# Side-chain changes in a minibinder against a PhyR sigma2 domain-containing protein

The binder covers a largely helical surface of its target, a bacterial PhyR sigma2 domain-containing protein. Leucine, isoleucine, valine and methionine side chains give this surface a nonpolar character, with arginines and other polar residues among them. All structures and binding outcomes described here come from computational prediction, and none has been measured in an experiment.

Target sequence: MYVTDHRDDLLDAVPNLRRYAFCIVGRQDEGDALVERVLHNILSDGVQLTGSSCSVCLFKAFNTDRSVNTACRNAAKRNSWTVEDGLHGEILSLPVRLRQILILVRTIGFSREATAEIVACPTADIAVCLNGAVDRMLQNARPHQARRRQRQEAVTREPPQNWPEGRVPRYGT

Starting binder, 74 residues: SFQELFKKILKDVKKAGGKKLSKEELAKILKKYFPKVSDDDIDDAYEDAVKYQDGDDLEPEVAIIMIYIGIILN

The predicted pose of the binder on its target:
Amino acid sequence: MYVTDHRDDLLDAVPNLRRYAFCIVGRQDEGDALVERVLHNILSDGVQLTGSSCSVCLFKAFNTDRSVNTACRNAAKRNSWTVEDGLHGEILSLPVRLRQILILVRTIGFSREATAEIVACPTADIAVCLNGAVDRMLQNARPHQARRRQRQEAVTREPPQNWPEGRVPRYGT
Amino acid sequence: SFQELFKKILKDVKKAGGKKLSKEELAKILKKYFPKVSDDDIDDAYEDAVKYQDGDDLEPEVAIIMIYIGIILN
């Protein structure tokens, strides 16, 4: 669809996109800057978006932006959290795909089919990812014994030998 | 911390009803820990938890996580 033919409907989705952006990067100012950047790029004349709705089109454009993807990865790498950021830190520690799917489905309220379209994966993968995200959050909240078993499994995994930097990063804690 | 708060809430849930707790009973416990939470916020989070499992048989732990996500990120 041409963006200029659907401007009002696209702009109606921006408040939810701002909420999504805050949730996936953990900072309001950074999330809003990313939203503003993506809107500036797509509101150019002649821009076309593909999607089942205006909202899906906007969220797809946001999720495919390189600066958005970089910000999501950097948010997961933050080493210090304030006490007020502790609960959000658990969400930010999720792998980006799981974090995105959890927030799209549970916080923003997209259907499984729309979420699959936004993140460019099969619809069947959405339930698996939702379960994985919730399982990880439950694991972090559950008794220390269950968490210790999970850490032991993660520590025994080896990364691929062709790791780009020539080093093997340590997994687990 | 998240773990400490979650454990406190889950302990209260288990004491109040154990395996079966009504939505209203769960809401009373959650308002103890989140006094500013509205009934509408709890309804929305509970509905999201039901959508997660495609049914009404939600474990209390899942319901608490979904309410956390909805309340904390809003």
């Amino acid at each position: 669809m041409y963006v200029t033919d659907h401007r009002d409907d696209l702009l109606d989705a921006v408040p939810n996109l701002r909420r999504y952006a805050f949730c996936i990067v953990g900072r309001q100012d950074e999330g809003d800057a990313l939203v503003e950047r993506v809107l500036h790029n797509i509101l150019s004349d002649g821009v076309q978006l593909t999607g089942s709705s205006c909202s899906v089109c906007l969220f797809k454009a946001f999720n495919t932006d390189r600066s958005v993807n970089t910000a999501c990865r950097n948010a997961a790498k933050r080493n210090s959290w304030t006490v007020e950021d502790g609960l959000h830190g658990e969400i930010l520690s999720l792998p980006v795909r799981l974090r995105q799917i959890l927030i799209l489905v549970r916080t923003i309220g997209f259907s499984r089919e729309a979420t699959a379209e936004i993140v460019a994966c099969p619809t069947a993968d959405i339930a698996v990812c939702l379960n994985g995200a919730v399982d990880r959050m439950l694991q972090n909240a559950r008794p220390h014994q269950a968490r210790r078993r999970q850490r032991q499994e993660a520590v025994t995994r080896e990364p691929p030998q062709n790791w780009p930097e020539g080093r093997v990063p340590r997994y687990g804690t | 911390s998240f773990q400490e708060l979650f454990k406190k809430i889950l302990k209260d849930v288990k004491k109040a009803g154990g395996k079966k707790l009504s939505k209203e009973e769960l809401a009373k416990i959650l308002k103890k820990y989140f006094p500013k939470v509205s009934d509408d916020d709890i309804d929305d989070a509970y509905e999201d938890a039901v959508k997660y499992q495609d049914g009404d048989d939600l474990e209390p732990e899942v319901a608490i996580i979904m309410i956390y996500i909805g309340i904390i990120l809003n």

In the starting model, the binder's first helix brings F2 and F6 against target A141. Its fourth helix lays I65, M66, Y68 and I69 across target L87, L102, V134, M137 and L138, while the tail reaches target R19 and C23. Each mutant is made from the best design so far, and every change refers to a binder residue.

## M66->L

Versus the starting design, the M66->L mutant is probably the weaker binder. M66, in the fourth helix, rests against target V134. Leucine keeps the nonpolar character but is shorter and branched, which may fit less well here. The mutant cannot be placed reliably on the target, so this remains an inference.

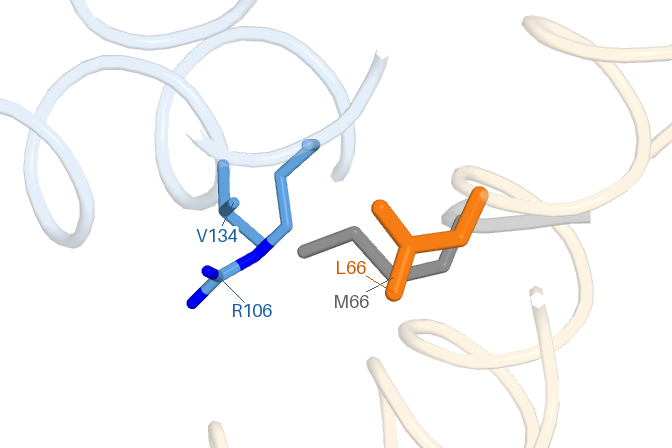
M66->L overlaid on the earlier pose near target R106 and V134, with the old side chain gray, the new one orange and target residues blue. These views use one predicted model apiece and draw its polar contacts as dashes; the text goes by what most predictions agree on, which may be fewer bonds.

## K7->W/Q53->E/M66->E

For K7->W/Q53->E/M66->E, predicted binding deteriorates relative to the starting design. Neither K7 in the first helix nor Q53 in a loop has a steady target contact beforehand, whereas M66 meets target V134. A carboxylate is a poor partner for valine, but with simultaneous changes and an uncertain pose, the loss cannot be assigned to it.

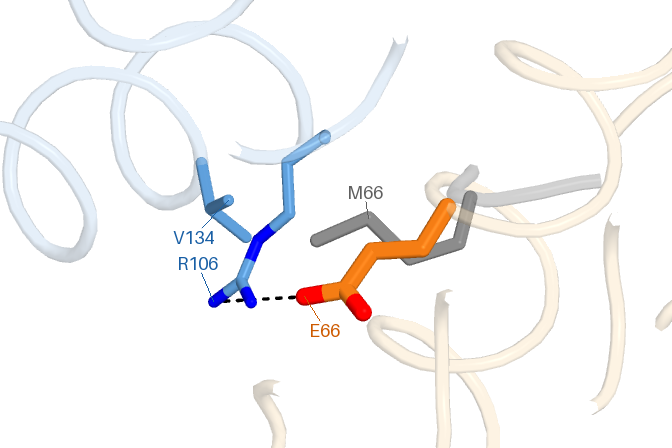
M66->E beside target R106 and V134.

## E59->F

In the E59->F mutant, predicted recognition of the target is poorer than in the starting design. E59 lies in the loop before the fourth helix and makes no lasting contact with the target. The phenylalanine mutant has no dependable pose, and the contacts do not explain the decline.

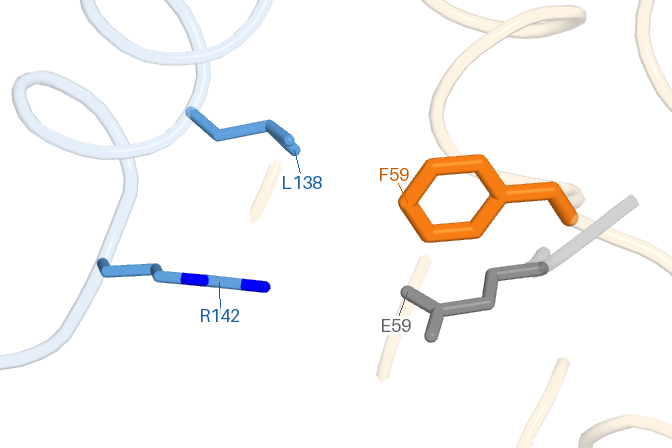
E59->F overlaid on the earlier pose near target L138 and R142.

## F2->L

F2->L is expected to leave the design a weaker binder. The ring of F2, at the start of the first helix, lies against target E90 and A141. Leucine offers a smaller nonpolar surface and may span this site less well, although its placement is uncertain.

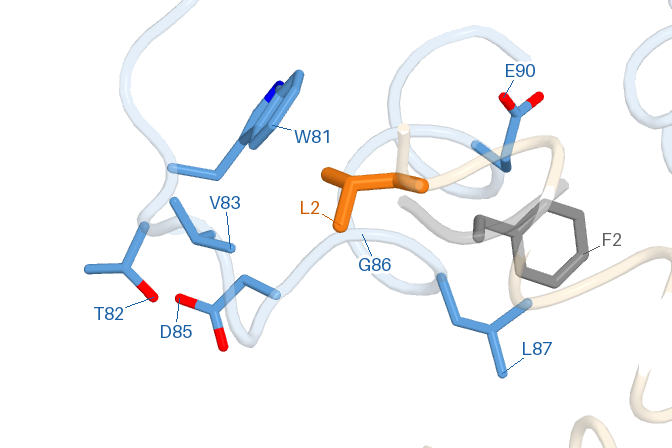
F2->L near target residues including G86, L87 and E90.

## F2->H/E61->Y/L73->F

With F2->H/E61->Y/L73->F in place, the binder is predicted to underperform the starting design. Histidine makes the ring at position 2 smaller and more polar. Tyrosine removes the charge by which E61, in the fourth helix, pairs with target R142, and phenylalanine enlarges the tail residue that touches target C23 and I91. No trustworthy pose emerges, and any of these could be responsible.

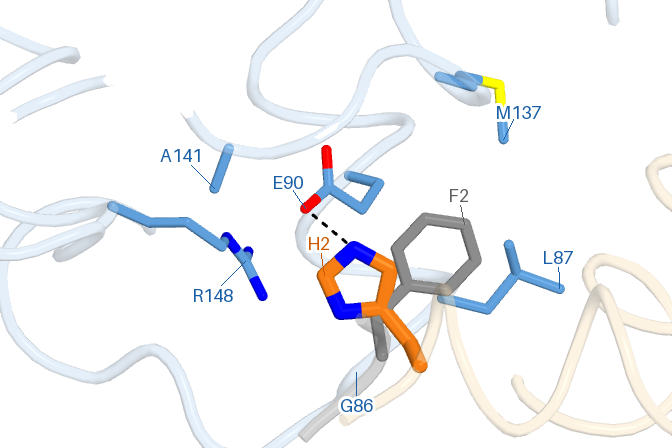
F2->H near target L87, E90, M137 and A141.

## F6->W

Compared with the starting design, the F6->W mutant probably binds more weakly. F6 sits one helical turn from F2 and also touches target A141. The larger indole may be hard to accommodate, but the modelled complex is too uncertain to establish a clash.

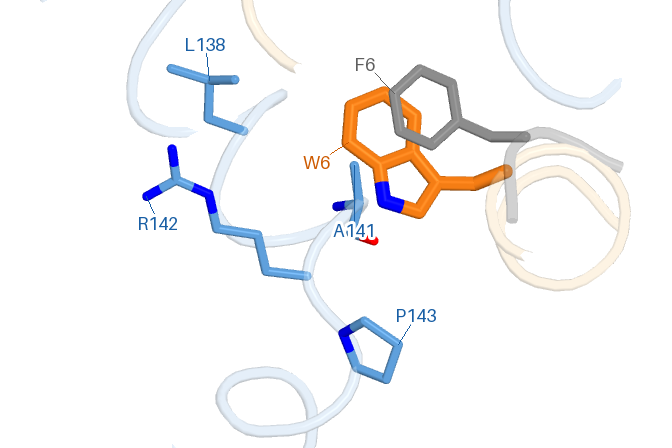
F6->W near target L138, A141, R142 and P143.

## E61->D

For E61->D, predicted binding stays about the same. Aspartate shortens the side chain while retaining the negative charge that suits target R142. Whether the salt bridge survives is unknown, since the pose is not well defined. The starting design is kept.

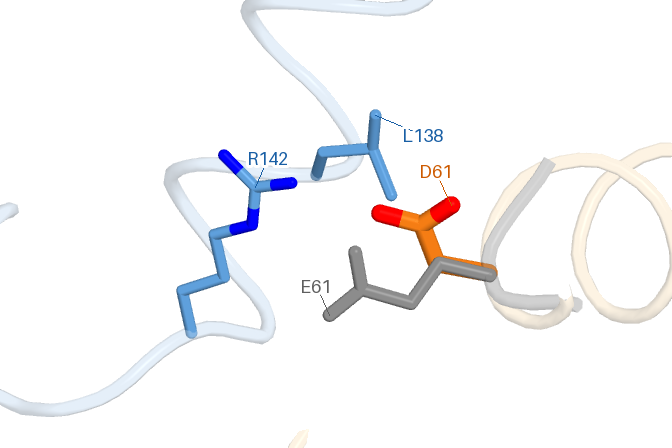
E61->D overlaid on the earlier pose near target L138 and R142.

## Y68->M

In the Y68->M mutant, predicted recognition is greatly improved over the starting design. Y68, in the fourth helix, leans on target L87, whereas the methionine has no steady target contact. The binder shifts, bringing its L5 against target L87 and its F2 against target M137. The hydrogen bond from binder Q3 moves from the backbone of target N140 to that of R142.

Since the new side chain adds no contact, the benefit is probably indirect: removing a bulky, rigid ring may let the first helix settle against the target. This mutant becomes the best design so far.

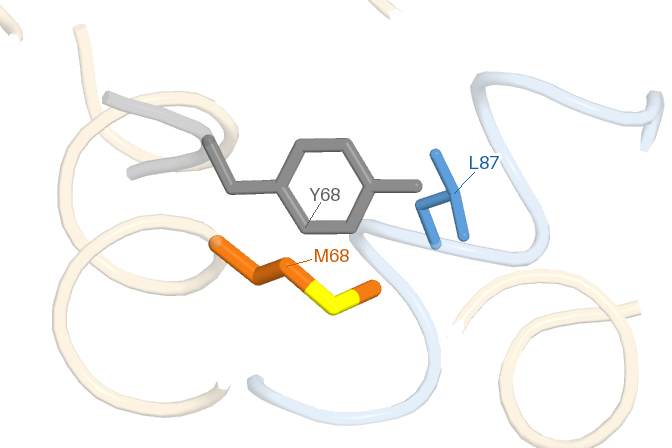
Y68->M beside target L87.

## M66->L/I69->V/L73->F

M66->L/I69->V/L73->F is expected to leave the binder about as good as the best design so far. L66 retains the contact with target V134 and a backbone hydrogen bond to R106. The smaller V69 leaves target I91, but touches R106 and forms a backbone hydrogen bond to T107. F73 gains target F22 and H88 while giving up L102.

The pose shifts, and the F2, Q3 and L5 contacts gained with Y68->M disappear as others form, so gains and losses may cancel. Leucine at position 66 is evidently tolerable in this combination. None of these changes is carried forward from this mutant.

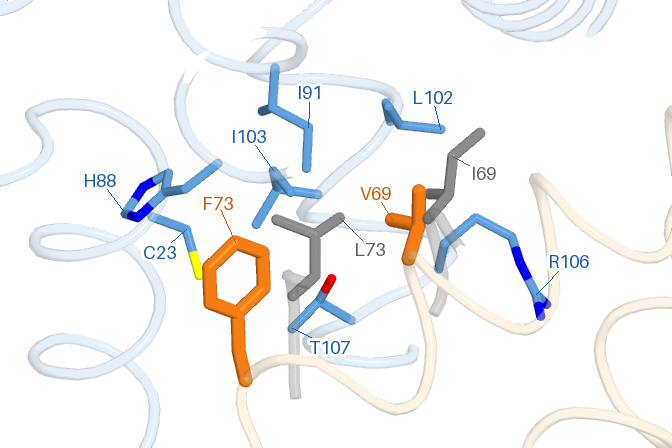
L73->F and I69->V among target C23, H88, I91, L102, I103, R106 and T107.

## L5->E/D48->E/I69->V

With L5->E/D48->E/I69->V in place, the binder is predicted to outperform the best design so far by a wide margin. E5 gives up the leucine's contact with target L87. In the third helix, D48 pairs with target R106, but the longer E48 forms its salt bridge with R112. V69 keeps target I91, L102 and M137, adding contact with R106 and a backbone hydrogen bond to T107.

As the pose shifts, binder F2 reaches target G86 and binder Y52 reaches D135. Binder L73 loses target I91 and I103, and binder K51 approaches the like charge of R112. The new salt bridge and a closer seating of the fourth helix plausibly outweigh these costs, but no single change can take the credit, and I69->V also appears in the preceding mutant without a net gain. All three are carried forward.

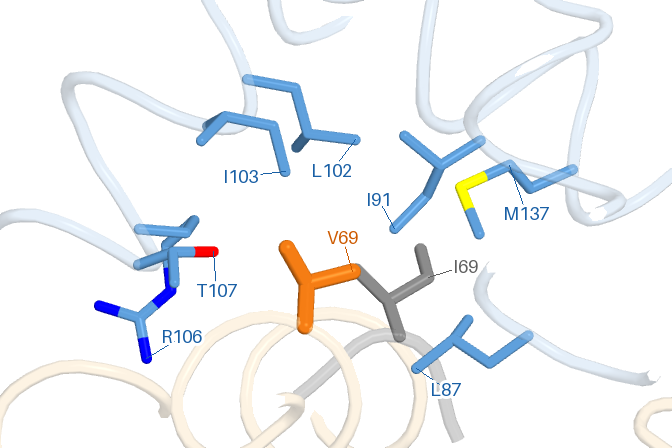
I69->V among target residues including I91, L102, R106, T107 and M137.

## E48->Q

Versus the best design so far, the E48->Q mutant is probably a far weaker binder. Glutamine has nearly the shape of glutamate but no charge, and it lies against target R106 instead of pairing with R112. Binder Y52 trades target D135 for L130, while the F2 contact with target M137 and the Q53 backbone hydrogen bond to target N131 are lost. This suggests that the charge at position 48 helps hold the wider interface in register.

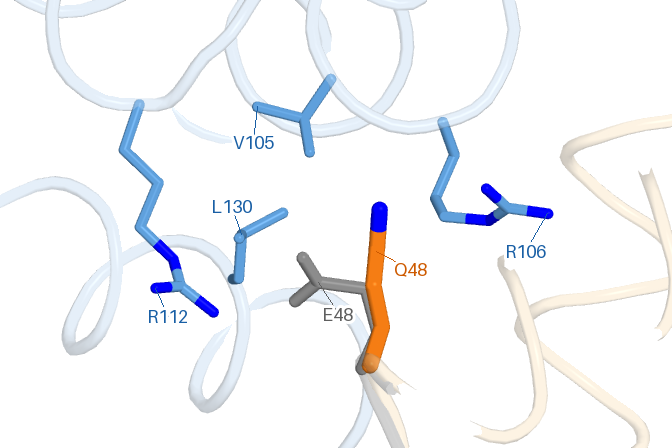
E48->Q near target V105, R106, R112 and L130.

## G70->Q

For G70->Q, predicted binding declines relative to the best design so far. G70, in the fourth helix, only grazes target R106 and T107. Glutamine adds a hydrogen bond to R106, and binder D44 gains a salt bridge to the same arginine, but binder I65 loses target L138. The added bulk may displace the helix, at a cost that the new polar contacts do not repay.

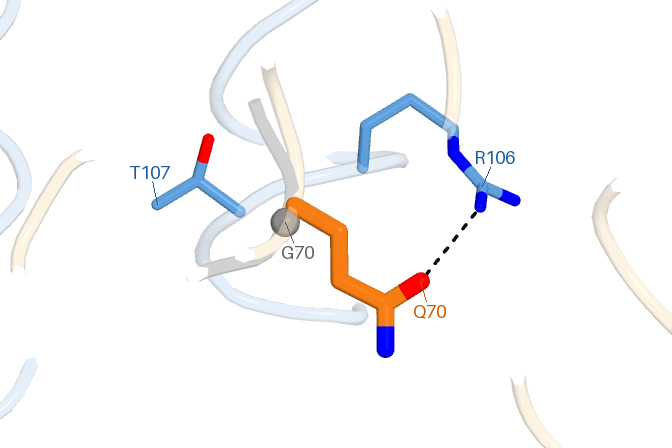
G70->Q beside target R106 and T107.

## M66->Q

In the M66->Q mutant, predicted recognition is much poorer than in the best design so far. Glutamine still touches and hydrogen-bonds to target R106, but loses the methionine's contact with V134. The first helix also loosens, with F2, Q3 and F6 losing target M137, A141 and L138, respectively. Together with the glutamate and leucine mutants, this suggests that V134 needs a nonpolar partner, with methionine the most dependable of those tried.

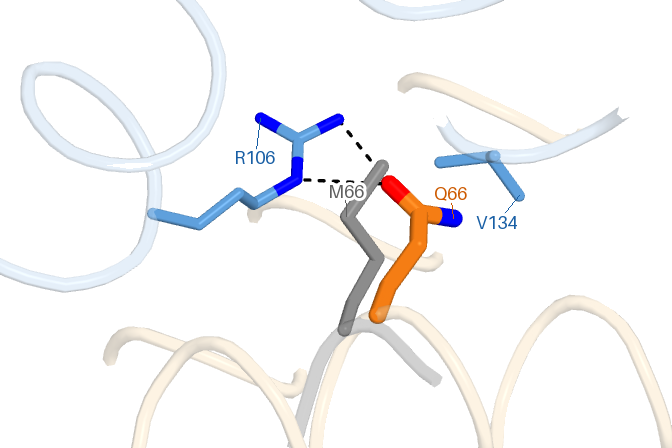
M66->Q beside target R106 and V134.

## Y52->K

Y52->K is expected to leave the design a much weaker binder. From the loop after the third helix, Y52 covers target N131, V134 and D135, and hydrogen-bonds to D135. Lysine might seem a natural partner for that aspartate, yet it makes no stable target contact. Binder F2 also loses target M137, and binder Q53 its backbone bond to target N131. The site appears to need the broad ring and hydroxyl of tyrosine more than a complementary charge.

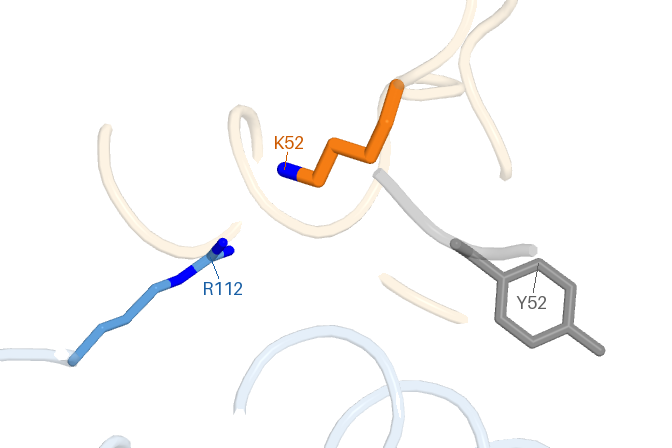
Y52->K near target R112, with the old binder overlaid on the new pose.

## K7->R

With K7->R in place, the binder is predicted to roughly match the best design so far. K7 only brushes target A141, and arginine keeps the charge without making a steady contact. Binder E61 loses its contact with target L138, apparently at little cost. Position 7 seems peripheral, and lysine is retained.

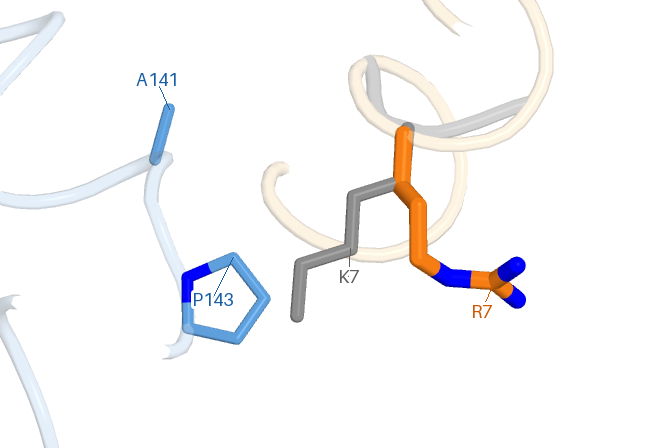
K7->R near target A141 and P143.

## Q3->Y/F6->I/K7->I

Compared with the best design so far, the Q3->Y/F6->I/K7->I mutant probably binds far more weakly. Beforehand, Q3 hydrogen-bonds to the backbone of target N140, F6 covers target L138 and A141, and K7 lies at the margin. The changes remove an amide and a ring from their sites and introduce β-branched residues, which are less favorable in helices. The binder can no longer be positioned with confidence, and these effects cannot be separated.

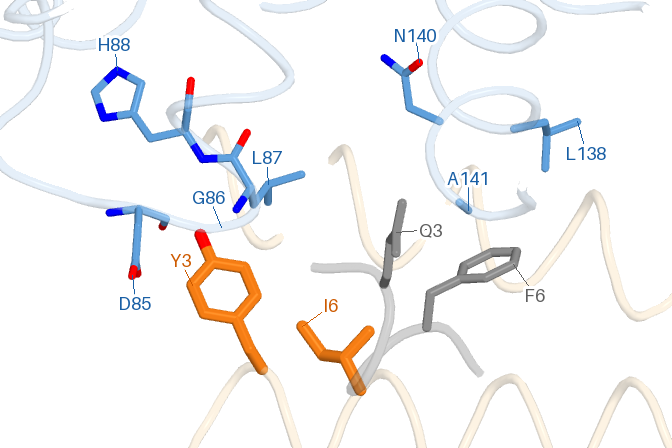
Q3->Y and F6->I overlaid on the earlier pose, with target residues including L87, L138, N140 and A141.

## F2->K/E61->Y/V69->M

For F2->K/E61->Y/V69->M, predicted binding deteriorates sharply relative to the best design so far. Lysine puts a charge where F2 meets target L87 and M137, tyrosine cannot reproduce the E61 salt bridge to target R142, and methionine lengthens the side chain facing target I91 and L102. Each is a plausible liability, but no reliable pose is available to distinguish them.

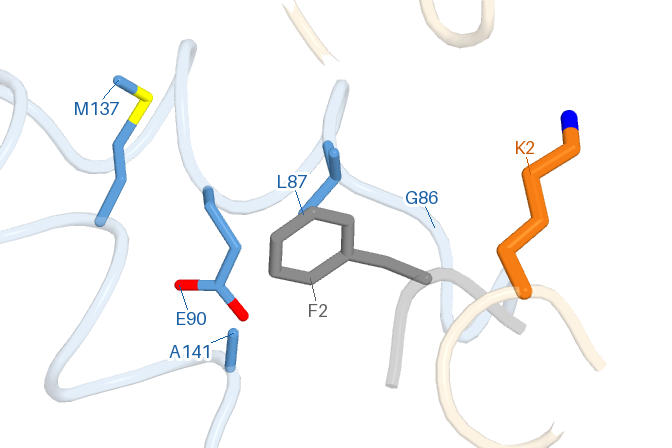
F2->K near target G86, L87, E90, M137 and A141.

## F2->V

In the F2->V mutant, predicted recognition is far poorer than in the best design so far. Phenylalanine spans target G86, L87, E90, M137 and A141, whereas valine reaches only L87. The pose shifts, and binder F6, Y52 and Q53 lose their contacts with target L138, D135 and N131, respectively. As with leucine at this position, nonpolar character alone seems insufficient without the breadth of the ring.

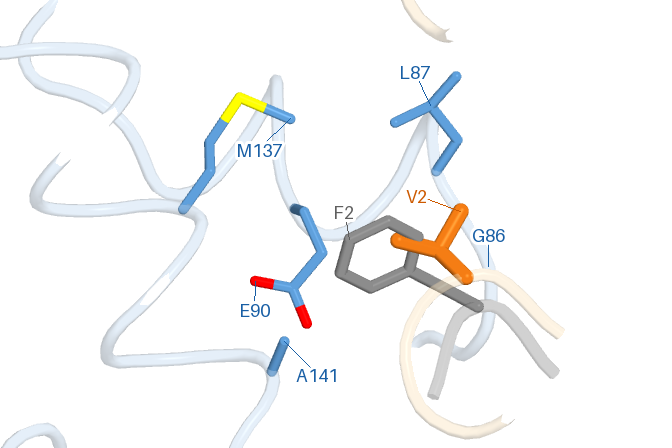
F2->V near target G86, L87, E90, M137 and A141.

## The final design and what the target favors

The best design overall carries L5->E/D48->E/Y68->M/I69->V. It is predicted to bind far better than the starting design, and its interface is modelled with confidence.

Final binder: SFQEEFKKILKDVKKAGGKKLSKEELAKILKKYFPKVSDDDIDDAYEEAVKYQDGDDLEPEVAIIMIMVGIILN

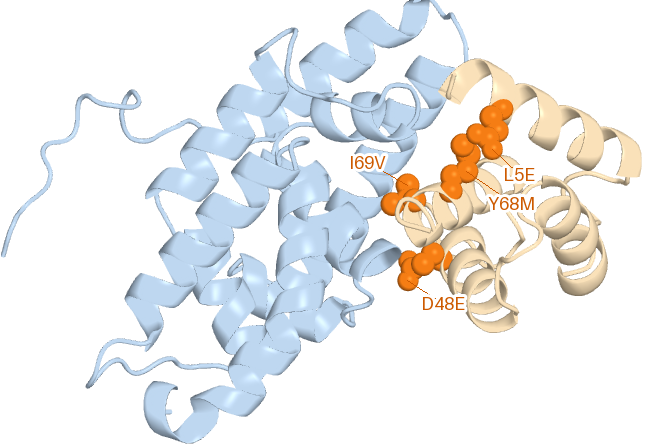
The final complex, with the target pale blue, the binder pale orange and the side chains that differ from the start as orange spheres.

The predictions favor a nonpolar center built from the binder's first and fourth helices. Phenylalanine suits position 2, bridging target L87 and M137, and position 6, against target L138 and A141. I65, M66 and V69 cover the patch formed by target I91, L102, V134 and M137, while I72 and L73 extend the interface toward target H88 and C23. Methionine is favored over tyrosine at position 68, and glycine over glutamine at 70, probably because less bulk lets the binder seat closely.

Around this center, the predictions favor glutamate at position 48 opposite target R112 and tyrosine at 52 against target D135. An acidic residue at 61 suits target R142, although that charge is never removed on its own. The changes to avoid are smaller side chains at 2, tryptophan at 6, loss of charge at 48, lysine at 52 and polar residues at 66. An added hydrogen bond or salt bridge is not expected to help when it comes at the expense of nonpolar packing.